# Designing a minibinder for RimM

The target is ribosome maturation factor RimM from Desulfococcus.

Target sequence: MKEEACFIIGKIIGVHGVRGNLKLYPHIESMALLEPGVTVYVGNPENTGATYAIRWAKPHHRTILLALDNVTDRDTAEALVGNDVFTEKSRLPVLEEGHYYWADLIGLAVRTTAFRELGIIASIFRTGSNDVYVIRDGKSEMLIPALASVVKNVDLKHGTMTVDLPEGLIPRD

Starting binder: SKGEELMKELEETKRAYLASKDEGESHQLRRKFYALIVMAKIEFKEEGDPANEEKIKYLNELMDEYFN

This is the structural model for those sequences.
């Protein structure tokens, strides 16, 4: 399936400077997929994106500054804003225990330690040093921070996440 | 402390949320603001310091004002 074949590294949210550098909002914690010479796709993962080699990438506040080959002026860089940066799933490194790719977490069924079903992970965003899971249950939306005290178990094989939330933190519609 | 650092980020995010005029940006900032309130409440509660009860009360008031 096509969505199983690709992995989103981040989204281009702006440009930096006049030499074609990009601001990337990362979906990953590791720079391993953004090393010089690594080839990435830029575009829409559902369609064939254009291919670029990375010249360099470095952290910049809450984003990554990204330089791509053949993207060397501001106009060319601005044309890429709004696109995803992605790669083939088969190229992903194996993560250490307790660390997960966002793509592997999206779609998990979330429940409490008391077996209350909360919904499924529909999307993820980052706030400061932590990921936040957006959980959907029909019309309802819940935000669950990825804190060690909150996320108790992730079972990718069975597609579940178990969380422990203090009483009163479950949002109302 | 971790709770105090989250409080600083929360106040910054609140200000940006209230100042934002772009609907997409406002939506993202509102989610971040909510998440930071939740995270700060959890951190202050886990610290176990009775002095944090006033901070938790403030965070509950923010939740009520903006999200309930």
């Amino acid at each position: 399936m096509k969505e199983e074949a690709c992995f989103i590294i981040g989204k281009i949210i702006g440009v930096h400077g006049v030499r074609g550098n990009l601001k990337l909002y990362p979906h990953i914690e590791s720079m391993a997929l953004l090393e010089p010479g690594v080839t990435v796709y830029v575009g829409n993962p559902e369609n064939t994106g254009a291919t670029y080699a990375i010249r360099w990438a470095k952290p910049h506040h809450r984003t990554i500054l990204l330089a791509l080959d053949n993207v060397t002026d501001r106009d060319t860089a601005e044309a890429l804003v709004g696109n995803d940066v992605f790669t083939e799933k088969s190229r992903l490194p194996v993560l250490e225990e307790g660390h997960y790719y966002w793509a592997d977490l999206i779609g998990l069924a979330v429940r409490t330690t008391a077996f209350r079903e909360l919904g499924i992970i529909a999307s993820i965003f980052r706030t400061g040093s932590n990921d936040v899971y957006v959980i959907r249950d029909g019309k309802s939306e819940m935000l669950i921070p990825a804190l060690a005290s909150v996320v108790k178990n992730v079972d990718l094989k069975h597609g579940t996440m178990t969380v422990d939330l203090p009483e009163g933190l479950i949002p109302r519609d | 402390s971790k709770g105090e650092e989250l409080m600083k980020e929360l106040e910054e995010t609140k200000r940006a949320y209230l100042a934002s005029k772009d609907e997409g940006e406002s939506h993202q900032l509102r989610r971040k603001f909510y998440a930071l309130i939740v995270m700060a409440k959890i951190e202050f509660k886990e610290e176990g310091d009775p002095a944090n009860e006033e901070k938790i009360k403030y965070l509950n008031e923010l939740m009520d004002e903006y999200f309930n």

Every structure and outcome here comes from prediction, not experiment.

## The binder's central helix

What happens with Lys41 to Phe and Lys45 to Gln? The binder's Lys41 rests against target Leu169, and its Lys45 grazes target Pro166.

Result: A predicted loss, so the starting binder remains the working design. Phe41 adds target Gly168 and Gln45 brushes target Pro166 and Glu167, which leaves the decline unexplained.

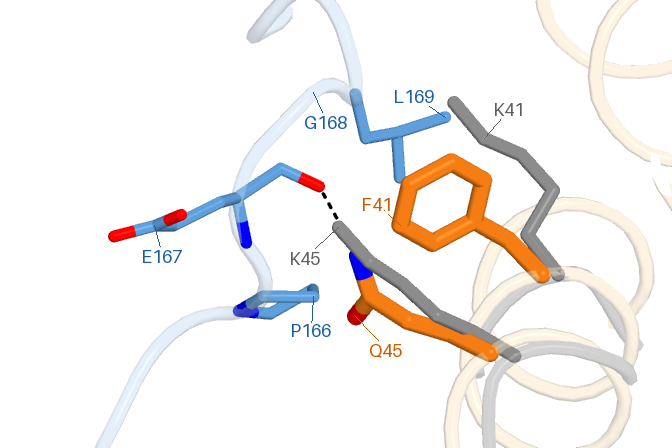
Lys41 to Phe and Lys45 to Gln (old gray, new orange) near target Pro166 and Leu169 (blue). Dashes in these pictures mark polar contacts in a single prediction; the description keeps to bonds found in a majority of the models.

What about Glu46 to Lys with Asp64 to Glu? Glu46 hydrogen-bonds to target Ser149, while Asp64 has no stable contact.

Result: No predicted change, and the mutant is set aside. Neither new residue engages the target, suggesting the hydrogen bond is dispensable.

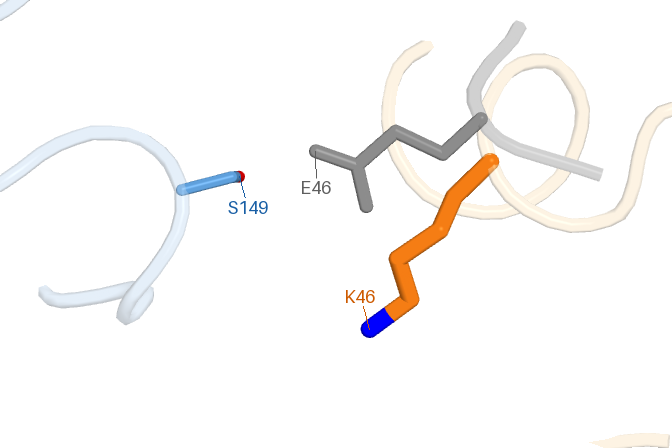
Glu46 to Lys beside target Ser149.

How do Lys32 to Gln and Ala35 to Tyr fare? The original residues touch target Thr127 and Val132, respectively.

Result: A large predicted loss. The binder cannot be placed reliably, so new contacts are unknown. Tyrosine may not fit alanine's space.

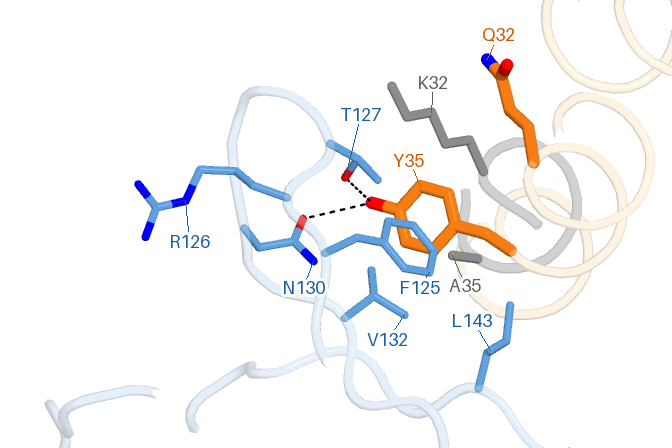
Lys32 to Gln and Ala35 to Tyr near target Thr127 and Val132.

What follows from Val38 to Gln with Met39 to Ile? Val38 meets target Pro145 and Leu169; Met39 meets target Thr127, Asn130 and Pro145.

Result: A predicted gain makes this the working design. Gln38 retains target Leu169, and Ile39 retains target Asn130 and Pro145. Binder Tyr34 gains a hydrogen bond to the backbone of target Ile170, and binder Ala35 reaches target Phe125, so the helix may sit better.

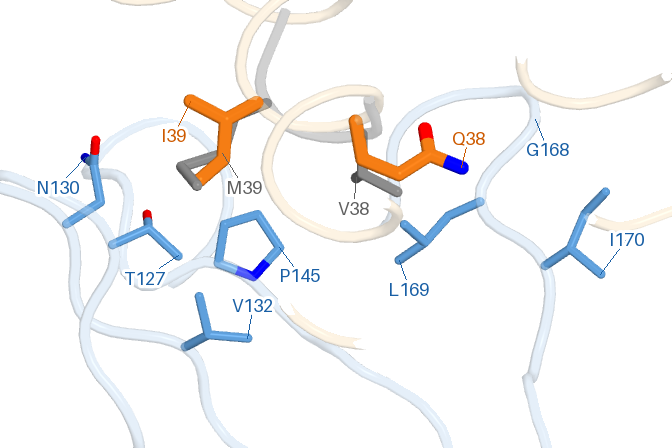
Val38 to Gln and Met39 to Ile near target Asn130, Pro145 and Leu169.

And Lys32 to Glu with Lys41 to His? Lys32 touches target Thr127 and lies near the target's positive Arg62; Lys41 now only grazes target Gly168.

Result: Both substitutions join the working design with a predicted gain. Glu32 forms a salt bridge with target Arg62 and touches target Phe125, while His41 meets target Leu169. Turning repulsion into attraction probably helps, though neither substitution is tested alone.

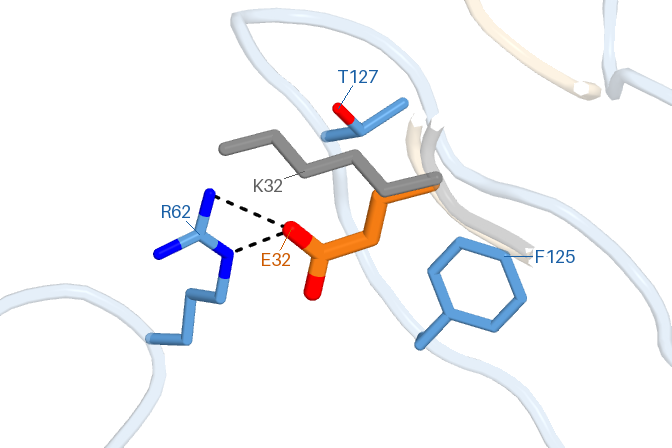
Lys32 to Glu near target Arg62, Phe125 and Thr127.

## Facing the target's strands

What do Arg31 to Lys and Glu43 to Ala do? Arg31 lies across target Phe125, Val134 and Leu143 and forms a salt bridge with target Glu141. Glu43 skims target Leu147.

Result: The mutant shows a predicted loss. Lys31 keeps the salt bridge but misses target Val134, and Ala43 makes no lasting contact. Arginine's reach and flat tip may matter alongside its charge.

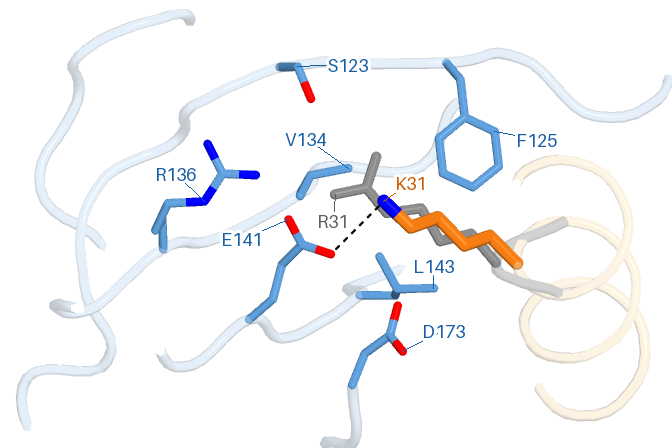
Arg31 to Lys near target Phe125, Val134, Glu141 and Leu143.

What comes of Thr13 to Gln with Ile39 to Tyr? Thr13 brushes target Arg62, and Ile39 sits against target Asn130 and Pro145.

Result: The predicted loss is large. Tyr39 trades target Pro145 for Leu147, Gln13 has no partner, and binder Glu9 and Leu36 lose contacts. The bulky ring may displace the binder.

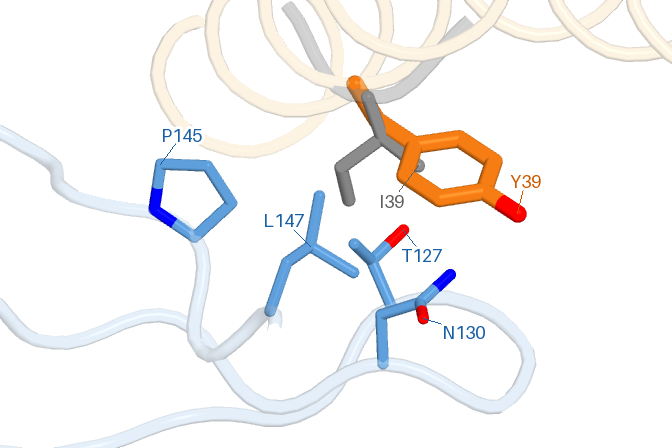
Ile39 to Tyr near target Asn130, Pro145 and Leu147.

What if Gln28 to Glu accompanies Leu36 to Tyr? Gln28 lightly touches target Tyr25 and Phe125, and Leu36 leans on target Thr127.

Result: A large predicted loss. Tyr36 hydrogen-bonds to target Thr127 and the Gly128 backbone, which binder Glu9 releases. Glu28 meets target Lys11 and Tyr25, and nearby binder residues add contacts too. These additions may reflect a shifted, poorer fit.

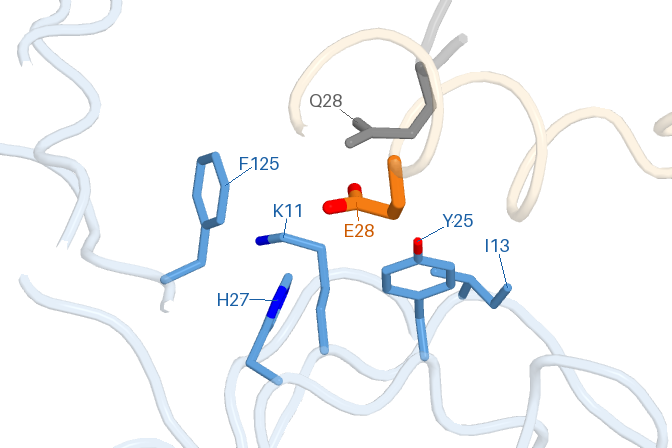
Gln28 to Glu near target Lys11, Tyr25 and Phe125.

How about Arg31 to Gln with Glu46 to Ser? Arg31 spans the target's hydrophobic patch and Glu141, while Glu46 bonds to target Ser149.

Result: This brings a large predicted loss. Gln31 keeps only target Phe125, and Ser46 has no partner. Since losing the bond at binder position 46 was tolerated earlier, position 31 is the likelier cause.

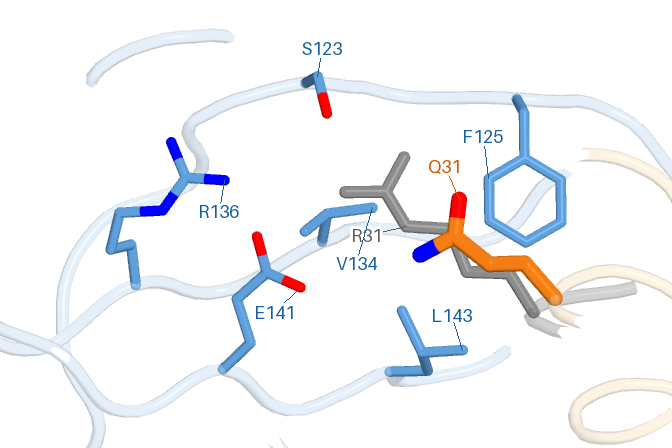
Arg31 to Gln near target Phe125, Val134 and Glu141.

## The target's C-terminal loop and neighboring surface

What is the effect of Tyr34 to Lys with Gln38 to Ala? Tyr34 contacts target Leu143 and Pro171; Gln38 now hydrogen-bonds to the backbone of target Leu143.

Result: A predicted gain, and the new working design. Lys34 touches target Leu143 and Ile170, hydrogen-bonds to the target's Pro171 backbone and forms a salt bridge with target Asp173. Ala38 meets target Ile170, while binder Met63 and Asn68 reach target Pro171. A complementary charge and a smaller neighbor may together draw this loop in.

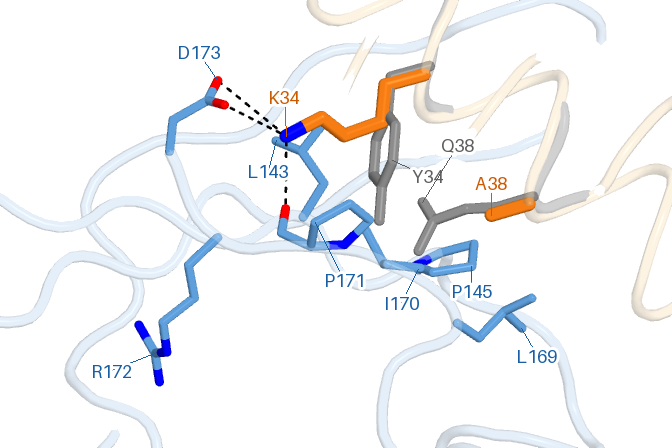
Tyr34 to Lys and Gln38 to Ala near target Ile170, Pro171 and Asp173.

Where do Arg31 to Val and Glu46 to Thr lead? Arg31 still engages the target's hydrophobic patch and Glu141, and Glu46 the target's Ser149.

Result: To a large predicted loss. Val31 reaches only target Phe125, Thr46 makes glancing contacts, and the hold on target Pro171 goes. Valine is uncharged and probably too short.

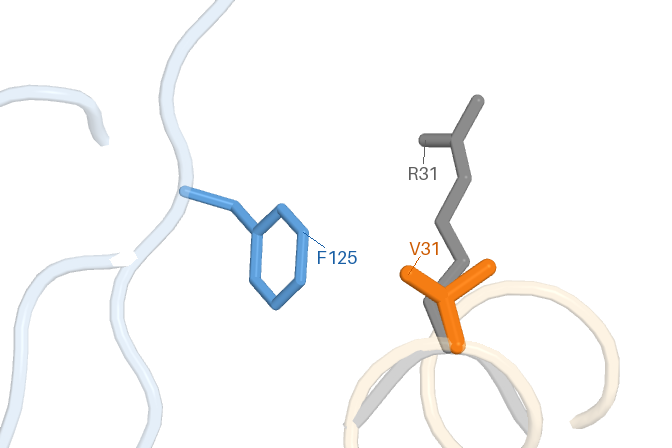
Arg31 to Val beside target Phe125, with the old binder overlaid on the new pose.

What about Ala38 to Leu with Ile42 to Ala? Ala38 touches target Ile170, and Ile42 covers target Leu147 and Leu169.

Result: A predicted loss follows. Leu38 meets target Leu143 and Leu169, Ala42 hardly reaches its former partners, and binder Lys34 and Glu46 lose hydrogen bonds. Moving bulk along the helix seems to loosen the fit.

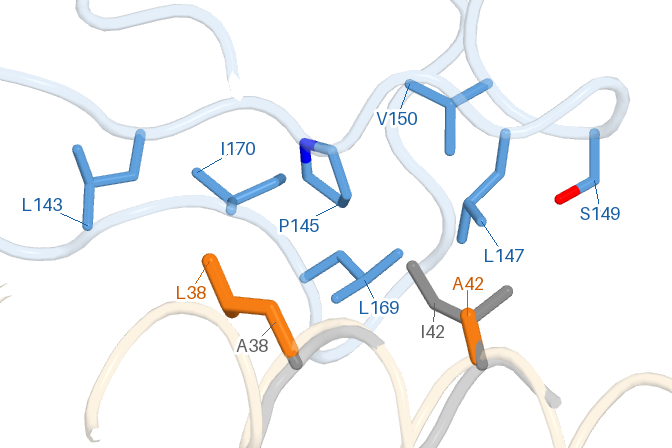
Ala38 to Leu and Ile42 to Ala near target Leu143, Leu147 and Leu169.

How do Arg31 to His and Glu32 to Trp compare? The existing residues pair with target Glu141 and Arg62, respectively, and both touch target Phe125.

Result: They give a large predicted loss. His31 hydrogen-bonds to target Glu141 but misses Val134, and Trp32 lies against target Arg62 and Phe125. These contacts apparently cannot replace the salt bridges.

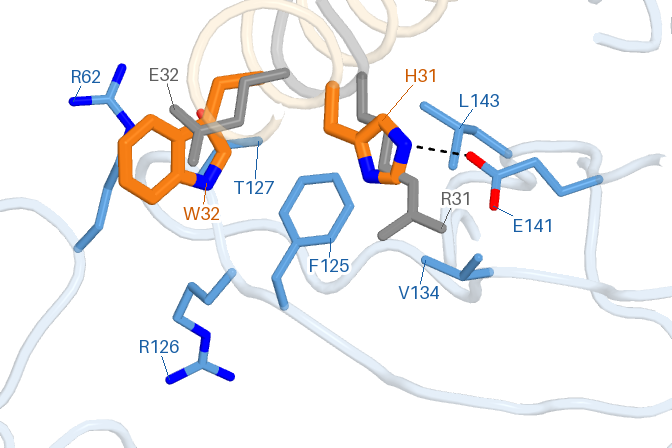
Arg31 to His and Glu32 to Trp near target Arg62, Phe125 and Glu141.

And Ala38 to His with Met63 to Glu? The current side chains touch target Ile170 and Pro171, respectively.

Result: A loss is predicted. His38 contacts target Leu169, which binder His41 gives up. Glu63 has no partner, and binder Lys34 loses its hydrogen bond and salt bridge, suggesting a disturbed target loop.

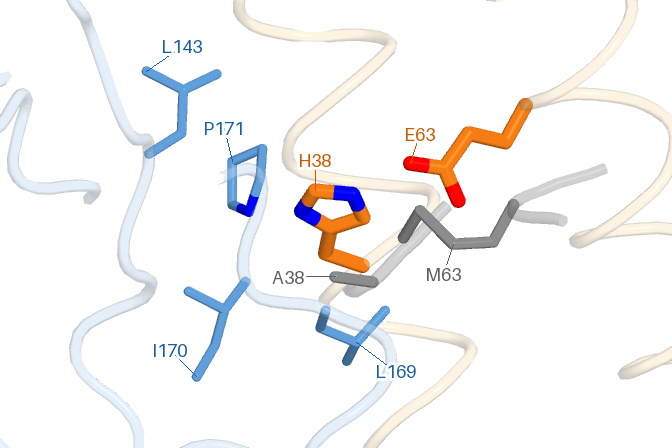
Ala38 to His and Met63 to Glu near target Leu169, Ile170 and Pro171.

What happens with Ala38 to Met and Asn68 to Gly? Ala38 adjoins target Ile170, and Asn68 rests on target Pro171.

Result: The prediction is about level, and the working design stays. Gly68 loses contact, but Met38 reaches target Leu143 and Pro171. Methionine's flexibility may let it fit.

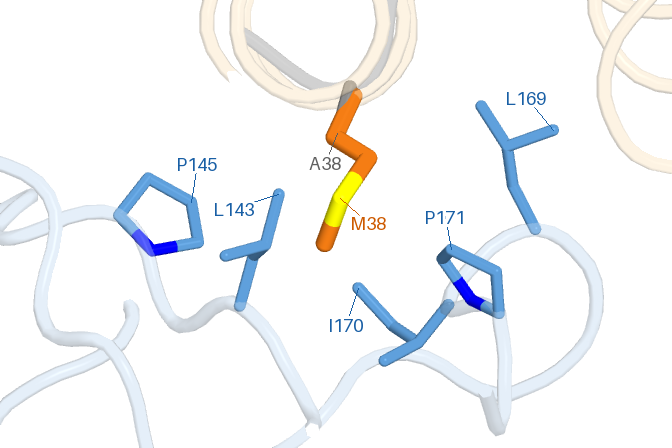
Ala38 to Met near target Leu143, Ile170 and Pro171.

## Charged positions around the interface

What do Glu9 to Lys and Arg30 to Tyr bring? Glu9 hydrogen-bonds to the backbone of target Gly128, and Arg30 forms a salt bridge with target Asp173.

Result: Little predicted change, so neither is kept. Lys9 only skims target Thr127 and Gly128, Tyr30 lacks a partner, and binder Lys34 moves its backbone bond to target Arg172. Neither original interaction appears essential.

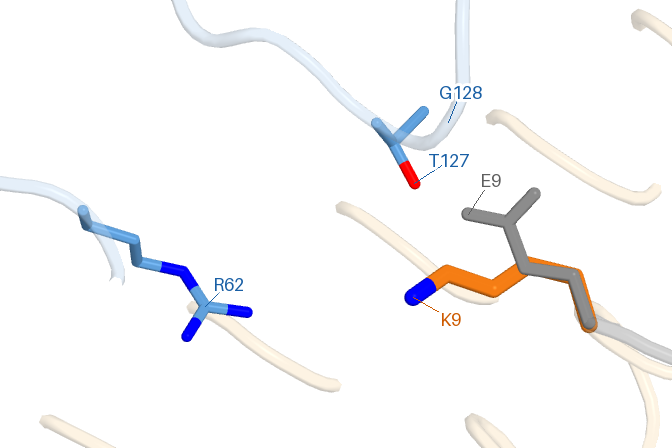
Glu9 to Lys near target Thr127 and Gly128.

How does Arg31 to Glu with Glu32 to Met fare? Both existing residues flank target Phe125, pairing with target Glu141 and Arg62, respectively.

Result: A large predicted loss. Glu31 pairs with target Arg62 but loses target Val134 and Leu143, and is probably repelled by nearby target Glu141 and Asp173. Met32 touches target Phe125 and Thr127.

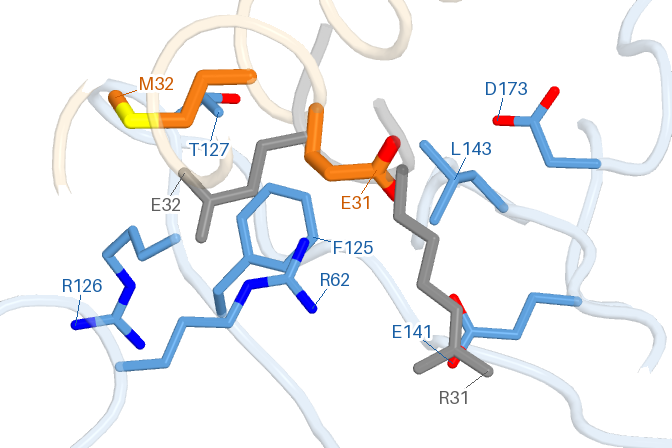
Arg31 to Glu and Glu32 to Met near target Arg62, Glu141 and Asp173.

## The whole interface

The best design, a large predicted gain over the start, carries Lys32 to Glu, Tyr34 to Lys, Val38 to Ala, Met39 to Ile and Lys41 to His.

Its sequence: SKGEELMKELEETKRAYLASKDEGESHQLRREFKALIAIAHIEFKEEGDPANEEKIKYLNELMDEYFN

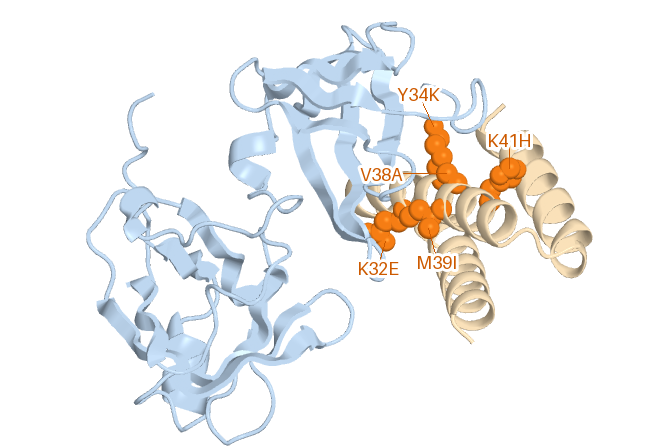
The final complex, with the target pale blue, the binder pale orange and substituted side chains as orange spheres.

Because substitutions come in pairs, preferences at single positions are inferred. The predictions most consistently favor arginine at binder position 31, covering target Phe125, Val134 and Leu143 while pairing with Glu141. They also favor an acid at 32 facing target Arg62, and lysine at 34 facing target Asp173.

Further along the binder's central helix, they favor a small Ala35, aliphatic Leu36, Ile39 and Ile42, His41 against target Leu169, and small alanine or flexible methionine at 38. Binder positions 9, 30 and 46 appear tolerant. The predictions argue against replacing Arg31, shrinking Ile42, or placing tyrosine at 35, 36 or 39.